Biochemist: Polar groups on a protein surface already have water as a partner, so a binder must offer something better. That is the problem at this site on the DUF2271 domain-containing protein of Bergeyella cardium, where strands and loops mix charged, polar and greasy residues. We have an 81-residue minibinder to start from.

Target: MRFLKQSFLFGFFALLFSTQAQAQSSKYKLMLQMTNYDGENAYLVVSLINPNGEYEKTLAVMGDNKKWYKGLKEWFKAQNQKPEQLSAITGASVGAGDRSTTVLNIDDSVFDKGYKLRIESAVEHAKYHTEDAVIPLTQADFSKKVSGKGYVRTVKLNKL

Starting binder: MKIEIKEIKGNRAKVHVTLDSGIILKHHLRSVEGEAIQEVTLLSSKVPGVSDDEKEEIKDKVQPEVEKEFKKAYKKYLENQ

Here is the predicted structure of the unmutated complex.
């Protein structure tokens, strides 16, 4: 009776420990510094890309007018195939010369596995950039400053 | 510098920063789930005699202080709801 009660309590603690060992995410601050381009505010999206180069999920959207989402061409294709709830991760579009900082939730398990963040950018009636910036999700490199190729001047990711 | 929380409405705030030089920077902040700051936008300003590189250095110095002041003001705002 005592031995069975102790085994039951130990098993109960093991179950609680197992439930607490769920997949975890951490918060990261993404800083975007825009170039001084001539044009309207940019719409940007930060996507998690798996090791095979495939879209996995949206981490943040900078732009809240859905009329312009079709300009983020690769991301918009992914949304049409597998729509996501965006309300908690959608913020304002970002103007030329502005700095935008946002909090991302990134699963701990994707680091050092070949995942990357992809930043797409589009300006109303102007060019679209599929890979304006790319951040490798490696412990060694994720926090290094990255130069953008389009509307983004620099991007930096820091763990909070 | 002087940091003024001009408005808190829902989970959004407008903030003005006046530097000792007299430069005013305008910011928009958004919080999700109370204390977490989800988004900060540091707006660009045209200021005579200040280069773009200087403006970015100013933003680097200003942003931590804006976030600190907003967290304090937002906590009080929630307590008074």
């Amino acid at each position: 009776m005592r031995f069975l009660k102790q085994s039951f309590l130990f098993g109960f603690f093991a179950l609680l420990f197992s439930t607490q060992a769920q997949a975890q995410s951490s918060k990261y601050k993404l800083m975007l510094q825009m170039t001084n381009y001539d044009g309207e505010n940019a719409y940007l999206v930060v996507s998690l890309i798996n090791p095979n180069g495939e879209y996995e999920k949206t981490l943040a959207v900078m732009g809240d007018n859905k009329k312009w989402y079709k300009g983020l061409k690769e991301w918009f294709k992914a949304q049409n195939q597998k729509p996501e709830q965006l309300s908690a991760i959608t913020g304002a579009s970002v103007g030329a010369g502005d700095r935008s900082t946002t909090v991302l939730n990134i699963d701990d398990s994707v680091f050092d596995k070949g995942y990357k963040l992809r930043i797409e950018s589009a300006v109303e009636h102007a060019k679209y950039h599929t890979e304006d910036a790319v951040i490798p999700l490696t412990q060694a490199d994720f926090s290094k400053k990255v130069s953008g190729k389009g509307y983004v001047r620099t991007v930096k990711l820091n763990k909070l | 510098m002087k940091i003024e929380i001009k408005e808190i409405k829902g989970n959004r705030a407008k903030v003005h920063v006046t530097l000792d030089s007299g430069i005013i920077l305008k910011h928009h902040l958004r919080s999700v789930e109370g204390e977490a700051i989800q988004e900060v936008t540091l707006l660009s300003s045209k200021v005579p005699g200040v280069s773009d590189d200087e403006k970015e250095e100013i933003k680097d110095k200003v942003q931590p202080e804006v976030e600190k002041e907003f967290k304090k003001a937002y906590k009080k705002y929630l307590e008074n709801q």

Structural biologist: All structures and binding changes here are predictions, not measurements. Initially, the binder's fourth strand pairs with the target backbone along R99 to V103. Its first helix adds salt bridges: D53 and E56 to target R153, D60 to target R99, and E67 to target K29.

Biochemist: What does Q38L/D60E do to the binder?

Structural biologist: It is predicted to bind more weakly. Q38 made backbone hydrogen bonds with target T102 and V103, and D60 paired with target R99. Leucine removes a polar group from the strand and glutamate lengthens the helix's acid, but the variant has no reliable pose to show which matters.

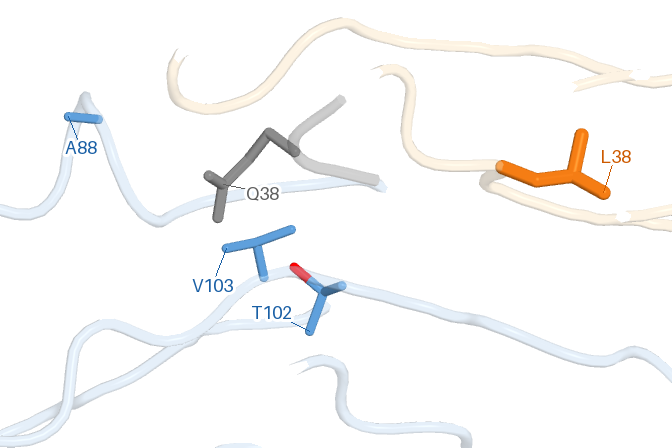
Q38L overlaid on the earlier pose near target A88, T102 and V103, with the old side chain gray, the new one orange and target residues blue. Each close-up shows one of several predicted models, with close polar atoms joined by dashes; only those that persist from model to model count as bonds in the text.

Biochemist: And L42Y/D53A?

Structural biologist: The calculation disfavors it. Loop residue L42 lay against target R99 and paired with its backbone, while D53 bridged to target R153. No convincing complex emerges. The bulkier ring, the missing charge or both could be responsible.

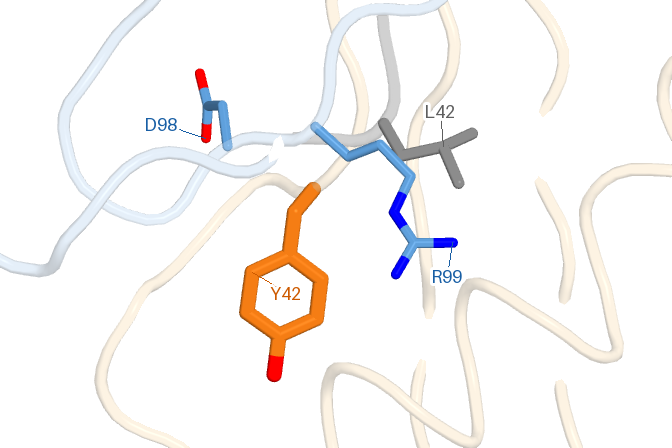
L42Y overlaid on the earlier pose, beside target D98 and R99.

Biochemist: What about E56R alone?

Structural biologist: Predicted binding is much weaker. From the helix, E56 rested on target Q33 and formed a salt bridge with target R153. The variant finds no dependable placement, plausibly because arginine turns that attraction into repulsion.

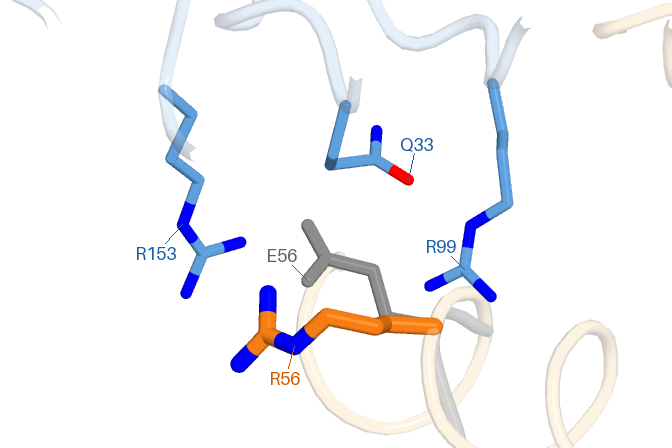
E56R placed on the earlier pose with target Q33, R99 and R153.

Biochemist: Suppose the two reversals E39K/E56R come together?

Structural biologist: That is predicted to be strongly deleterious. Strand residue E39 touched target G91 and hydrogen-bonded to the backbone of target A92, a bond lysine may be unable to replace. The pose is again uncertain, and since E56R is so costly alone, we learn little about E39K.

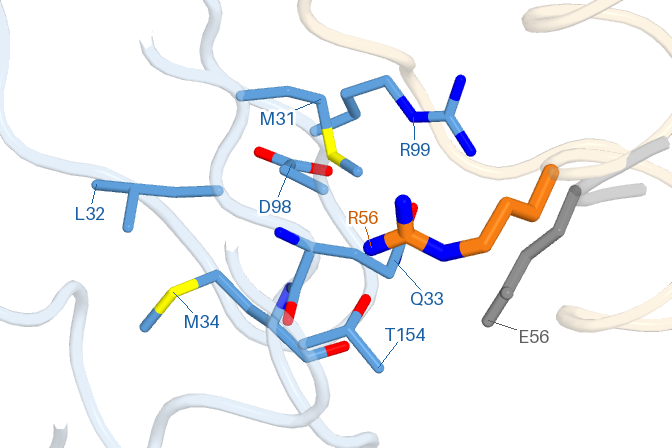
E56R from the double variant, placed on the earlier pose near target M31, Q33, D98 and R99.

Biochemist: How does S45E fare?

Structural biologist: It is predicted to be beneficial and becomes the current lead. Neither serine nor glutamate at this loop position holds a steady target contact, but the binder shifts. Its E33 now pairs with target K27, E35 lies against target L160, and the A36 backbone bonds to target K29. Hydrogen bonds from R30 to target T90 and Q63 to target T101 disappear. The effect seems indirect, perhaps an attraction to the site's positive charge.

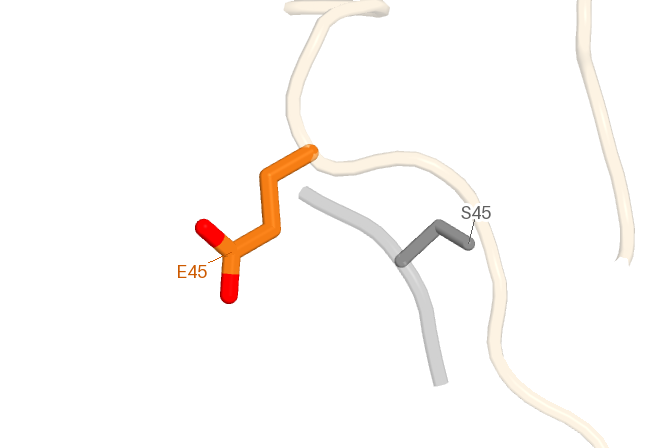
S45E with the old binder laid onto the new pose, and no target residue near enough to draw.

Biochemist: With E45 in place, what comes of A36I/T41M/K59D?

Structural biologist: The trio is predicted to bind more tightly, and all three changes carry forward. On the strand, I36 keeps the backbone bond to target K29, while M41 only grazes target D98 and R99, losing threonine's backbone pairing with R99. On the helix, D59 still lies against target R99 but hydrogen-bonds to target Q33, where lysine reached the backbone of target G97. Binder K55 takes over that bond, and D52 gains contacts with target N36 and R153. Removing a positive charge beside an arginine may help, though no change is isolated.

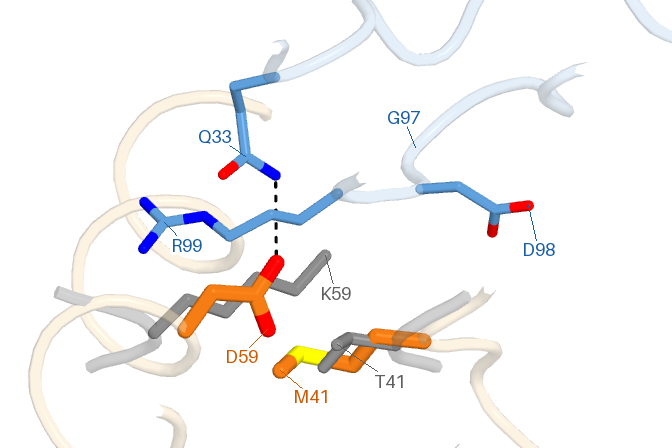
K59D and T41M with target Q33, G97, D98 and R99.

Biochemist: What happens with K55H/D60Y?

Structural biologist: It underperforms badly in silico, and the binder sits differently. K55 bonded to the backbone of target G97, whereas H55 merely brushes target R99. D60 bridged to target R99 and K145, whereas Y60 has no lasting partner. Rings probably cannot replace the charged groups on this helix face.

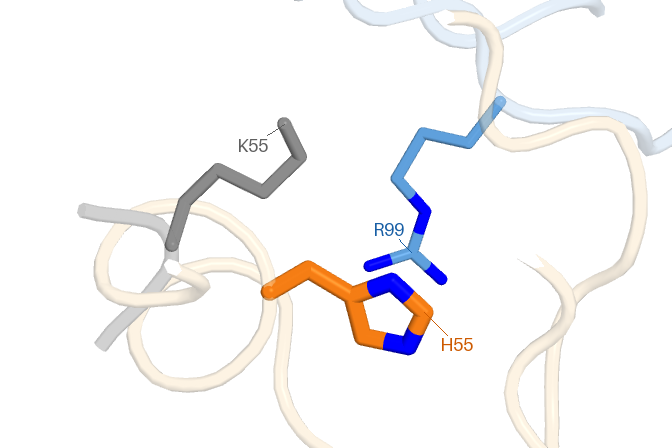
K55H near target R99, with the old binder laid onto the new pose.

Biochemist: And D59Q?

Structural biologist: Predicted binding is weaker than for the current lead. Glutamine keeps both the hydrogen bond to target Q33 and the packing against target R99. Nearby, binder K55 trades target G97 for N36, and D52 gains a salt bridge to target R153. These contacts do not explain the decline.

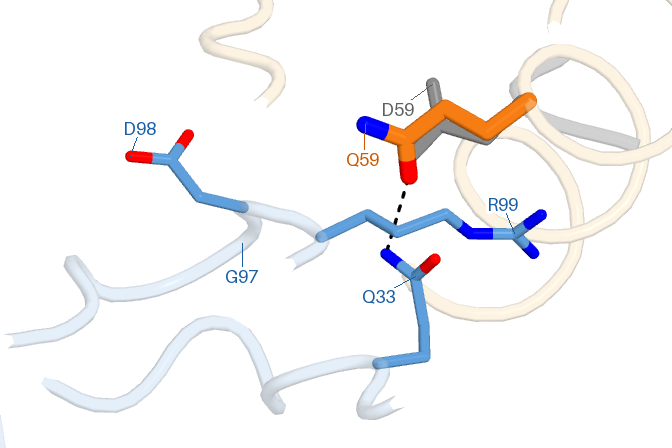
D59Q among target Q33, G97, D98 and R99.

Biochemist: How does D59S compare?

Structural biologist: It is predicted to be neutral, so D59 stays. Serine touches target R99 without bonding to target Q33. K55 and D52 rearrange much as before, and the binder's E39 backbone gains a bond to target S100. Apparently neither the charge nor the Q33 bond is essential at position 59. A short side chain may simply fit better than glutamine.

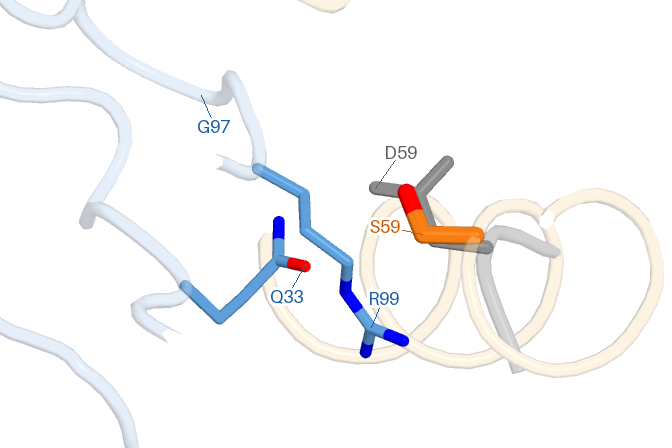
D59S beside target Q33, G97 and R99.

Biochemist: What about E35K/Q38M on the fourth strand?

Structural biologist: The calculation strongly disfavors the pair. E35 lay against target V103 and L160, and Q38 hydrogen-bonded to the backbone of target R99 and to T101. No trustworthy pose remains. Methionine lacks glutamine's amide, and lysine adds positive charge near a basic surface, so either could contribute.

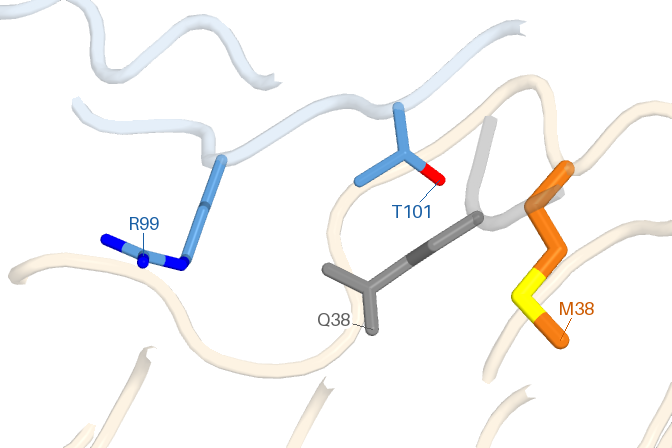
Q38M with target R99 and T101.

Biochemist: And Q38Y/M41N/E56H?

Structural biologist: This is predicted to bind far more weakly. M41 hardly engaged the target, but Q38 was bonded into the strand pairing, and E56 bridged to target K145 and R153 while bonding to target T154. Losing that acid is a reasonable suspect, although three changes and an unresolved pose leave the cause open.

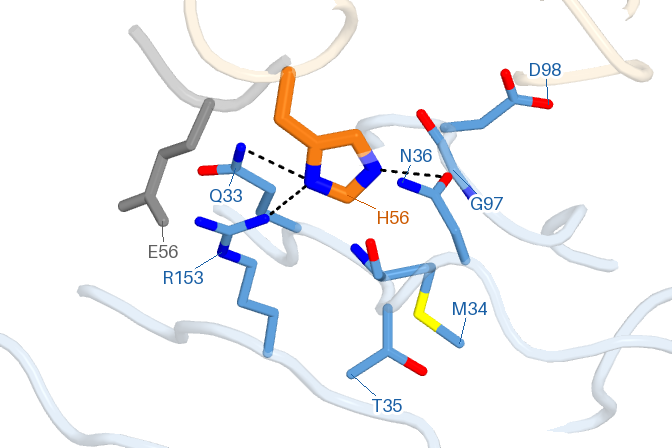
E56H near target Q33, N36, G97 and R153.

Biochemist: What does E56D do by itself?

Structural biologist: It is predicted to be strongly deleterious. Aspartate retains the salt bridge to target R153 but loses target K145, Q33 and T154. Binder D52, D53 and K55 also lose bonds to target N36, R153 and G97, respectively. In this pose, the acid seems to need glutamate's extra carbon to reach its partners.

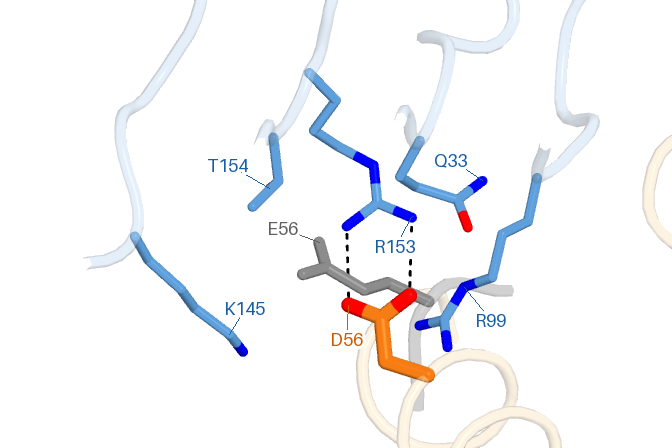
E56D with target Q33, R99, K145, R153 and T154.

Biochemist: What about the amides, D52N/E56Q?

Structural biologist: Predicted binding is far weaker, with no credible docking arrangement. D52 lay against target T35 and R153 and bonded to the backbone of target N36, while E56 held its salt bridges. Amides nearly preserve shape, so this suggests that charge matters at one or both helix positions.

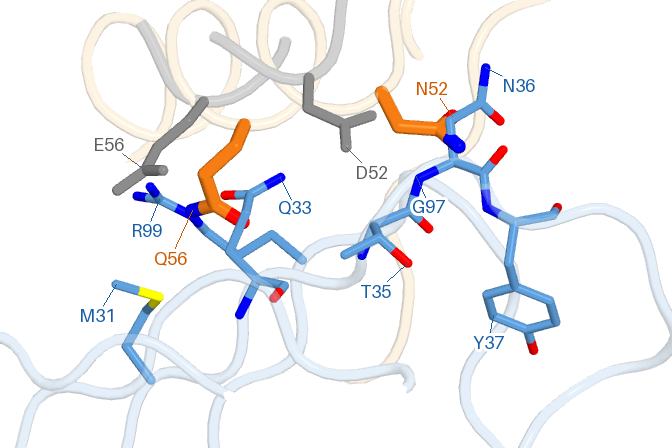
E56Q and D52N overlaid on the earlier pose near target Q33, T35, N36 and R99.

Biochemist: How does I37R/E56D turn out?

Structural biologist: It outperforms the current lead by a wide margin in silico and replaces it. I37 lay against target T102 and V103. R37 still packs against V103 and now pairs with its backbone. The binder shifts, and D56 bridges to target R99 and K145, where glutamate had K145 and R153. Binder R12 and R30 gain salt bridges to target D64, and R30 settles against target G91, although D52 and D53 give up earlier contacts.

E56D alone was costly, so I37R evidently makes the difference in this background, perhaps by favoring a pose that suits the shorter acid. Its effect without E56D is unknown.

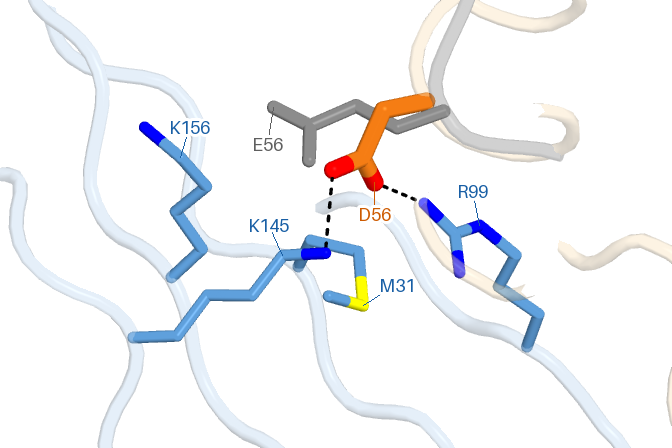
E56D near target M31, R99, K145 and K156, with the old binder laid onto the new pose.

Biochemist: From there, what does Q38E/M41L/D56E do?

Structural biologist: It is strongly disfavored by the calculation. E38 keeps glutamine's contact with target G91 and its bond to the backbone of target A92, but loses the bond to target S100. L41 preserves methionine's packing and backbone pairing with target R99. E56 bridges to target K145 and K156, leaving R99. Binder R30 also loses target D64, and V32 leaves target A88. Conservative changes can apparently disturb a whole network, though we cannot single one out.

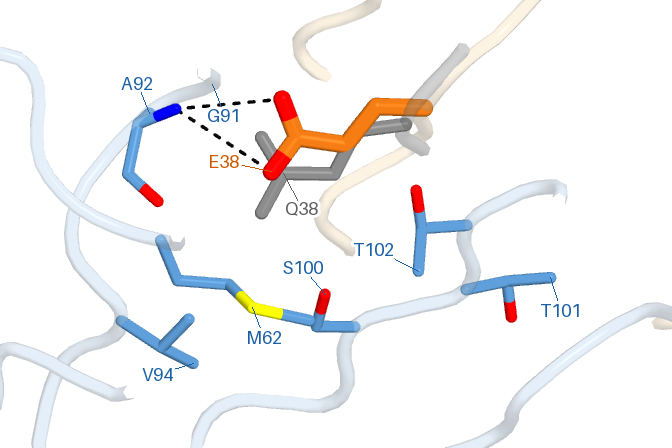
Q38E among target M62, G91, A92, S100 and T101.

Biochemist: And D60F?

Structural biologist: It is predicted to bind more weakly. In this pose D60 only skims target K29, and phenylalanine finds no stable contact. No salt bridge is lost, so the reason is unclear. An exposed greasy ring or reduced negative charge might account for it.

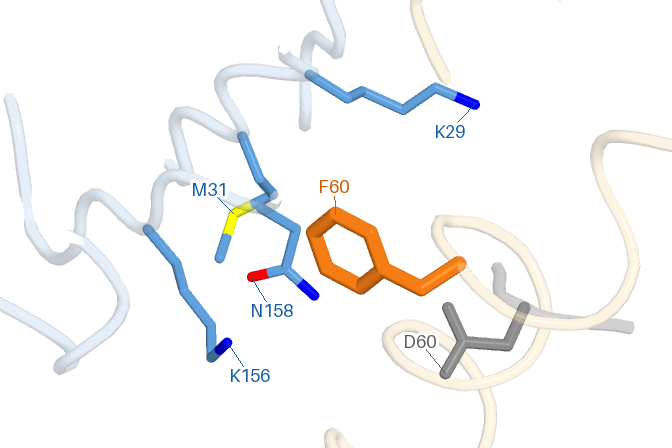
D60F near target K29, M31, K156 and N158.

Biochemist: Which design is best overall?

Structural biologist: The one from the I37R/E56D round, carrying A36I/I37R/T41M/S45E/E56D/K59D. Its predicted binding is far stronger than the starting binder's, and its interface is modelled with confidence.

Final binder: MKIEIKEIKGNRAKVHVTLDSGIILKHHLRSVEGEIRQEVMLLSEKVPGVSDDEKDEIDDKVQPEVEKEFKKAYKKYLENQ

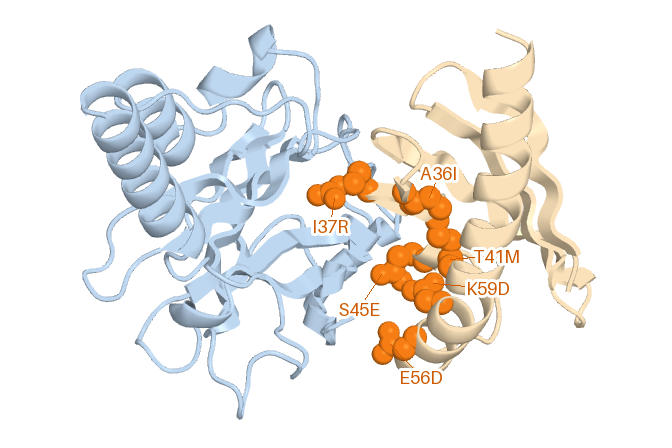
The whole final complex, with the target pale blue, the binder pale orange and side chains that differ from the start as orange spheres.

Biochemist: So what does this target want from a binder?

Structural biologist: The predictions favor backbone pairing backed by well-placed charges. Binder R37, E39 and M41 pair with target V103, T101 and R99, and S44 and E45 continue along target G97. E45, initially without a partner, now also bridges to target R153. Q38 supplies a neutral amide near target A92 and S100, and every variant replacing it fared worse, though always alongside other changes.

On the helix, the predictions favor acids at 52 and 56, facing target R153, R99 and K145, with the best length at 56 depending on the pose. Position 59 suits a short polar residue, and Q63 bonds to target K29 and T101. Positive charge has a place at 37, and at 12 and 30 opposite target D64. The changes to avoid are reversing or neutralizing the acid at 56, putting an aromatic ring at 60, and assuming that a similar side chain will keep the same partners.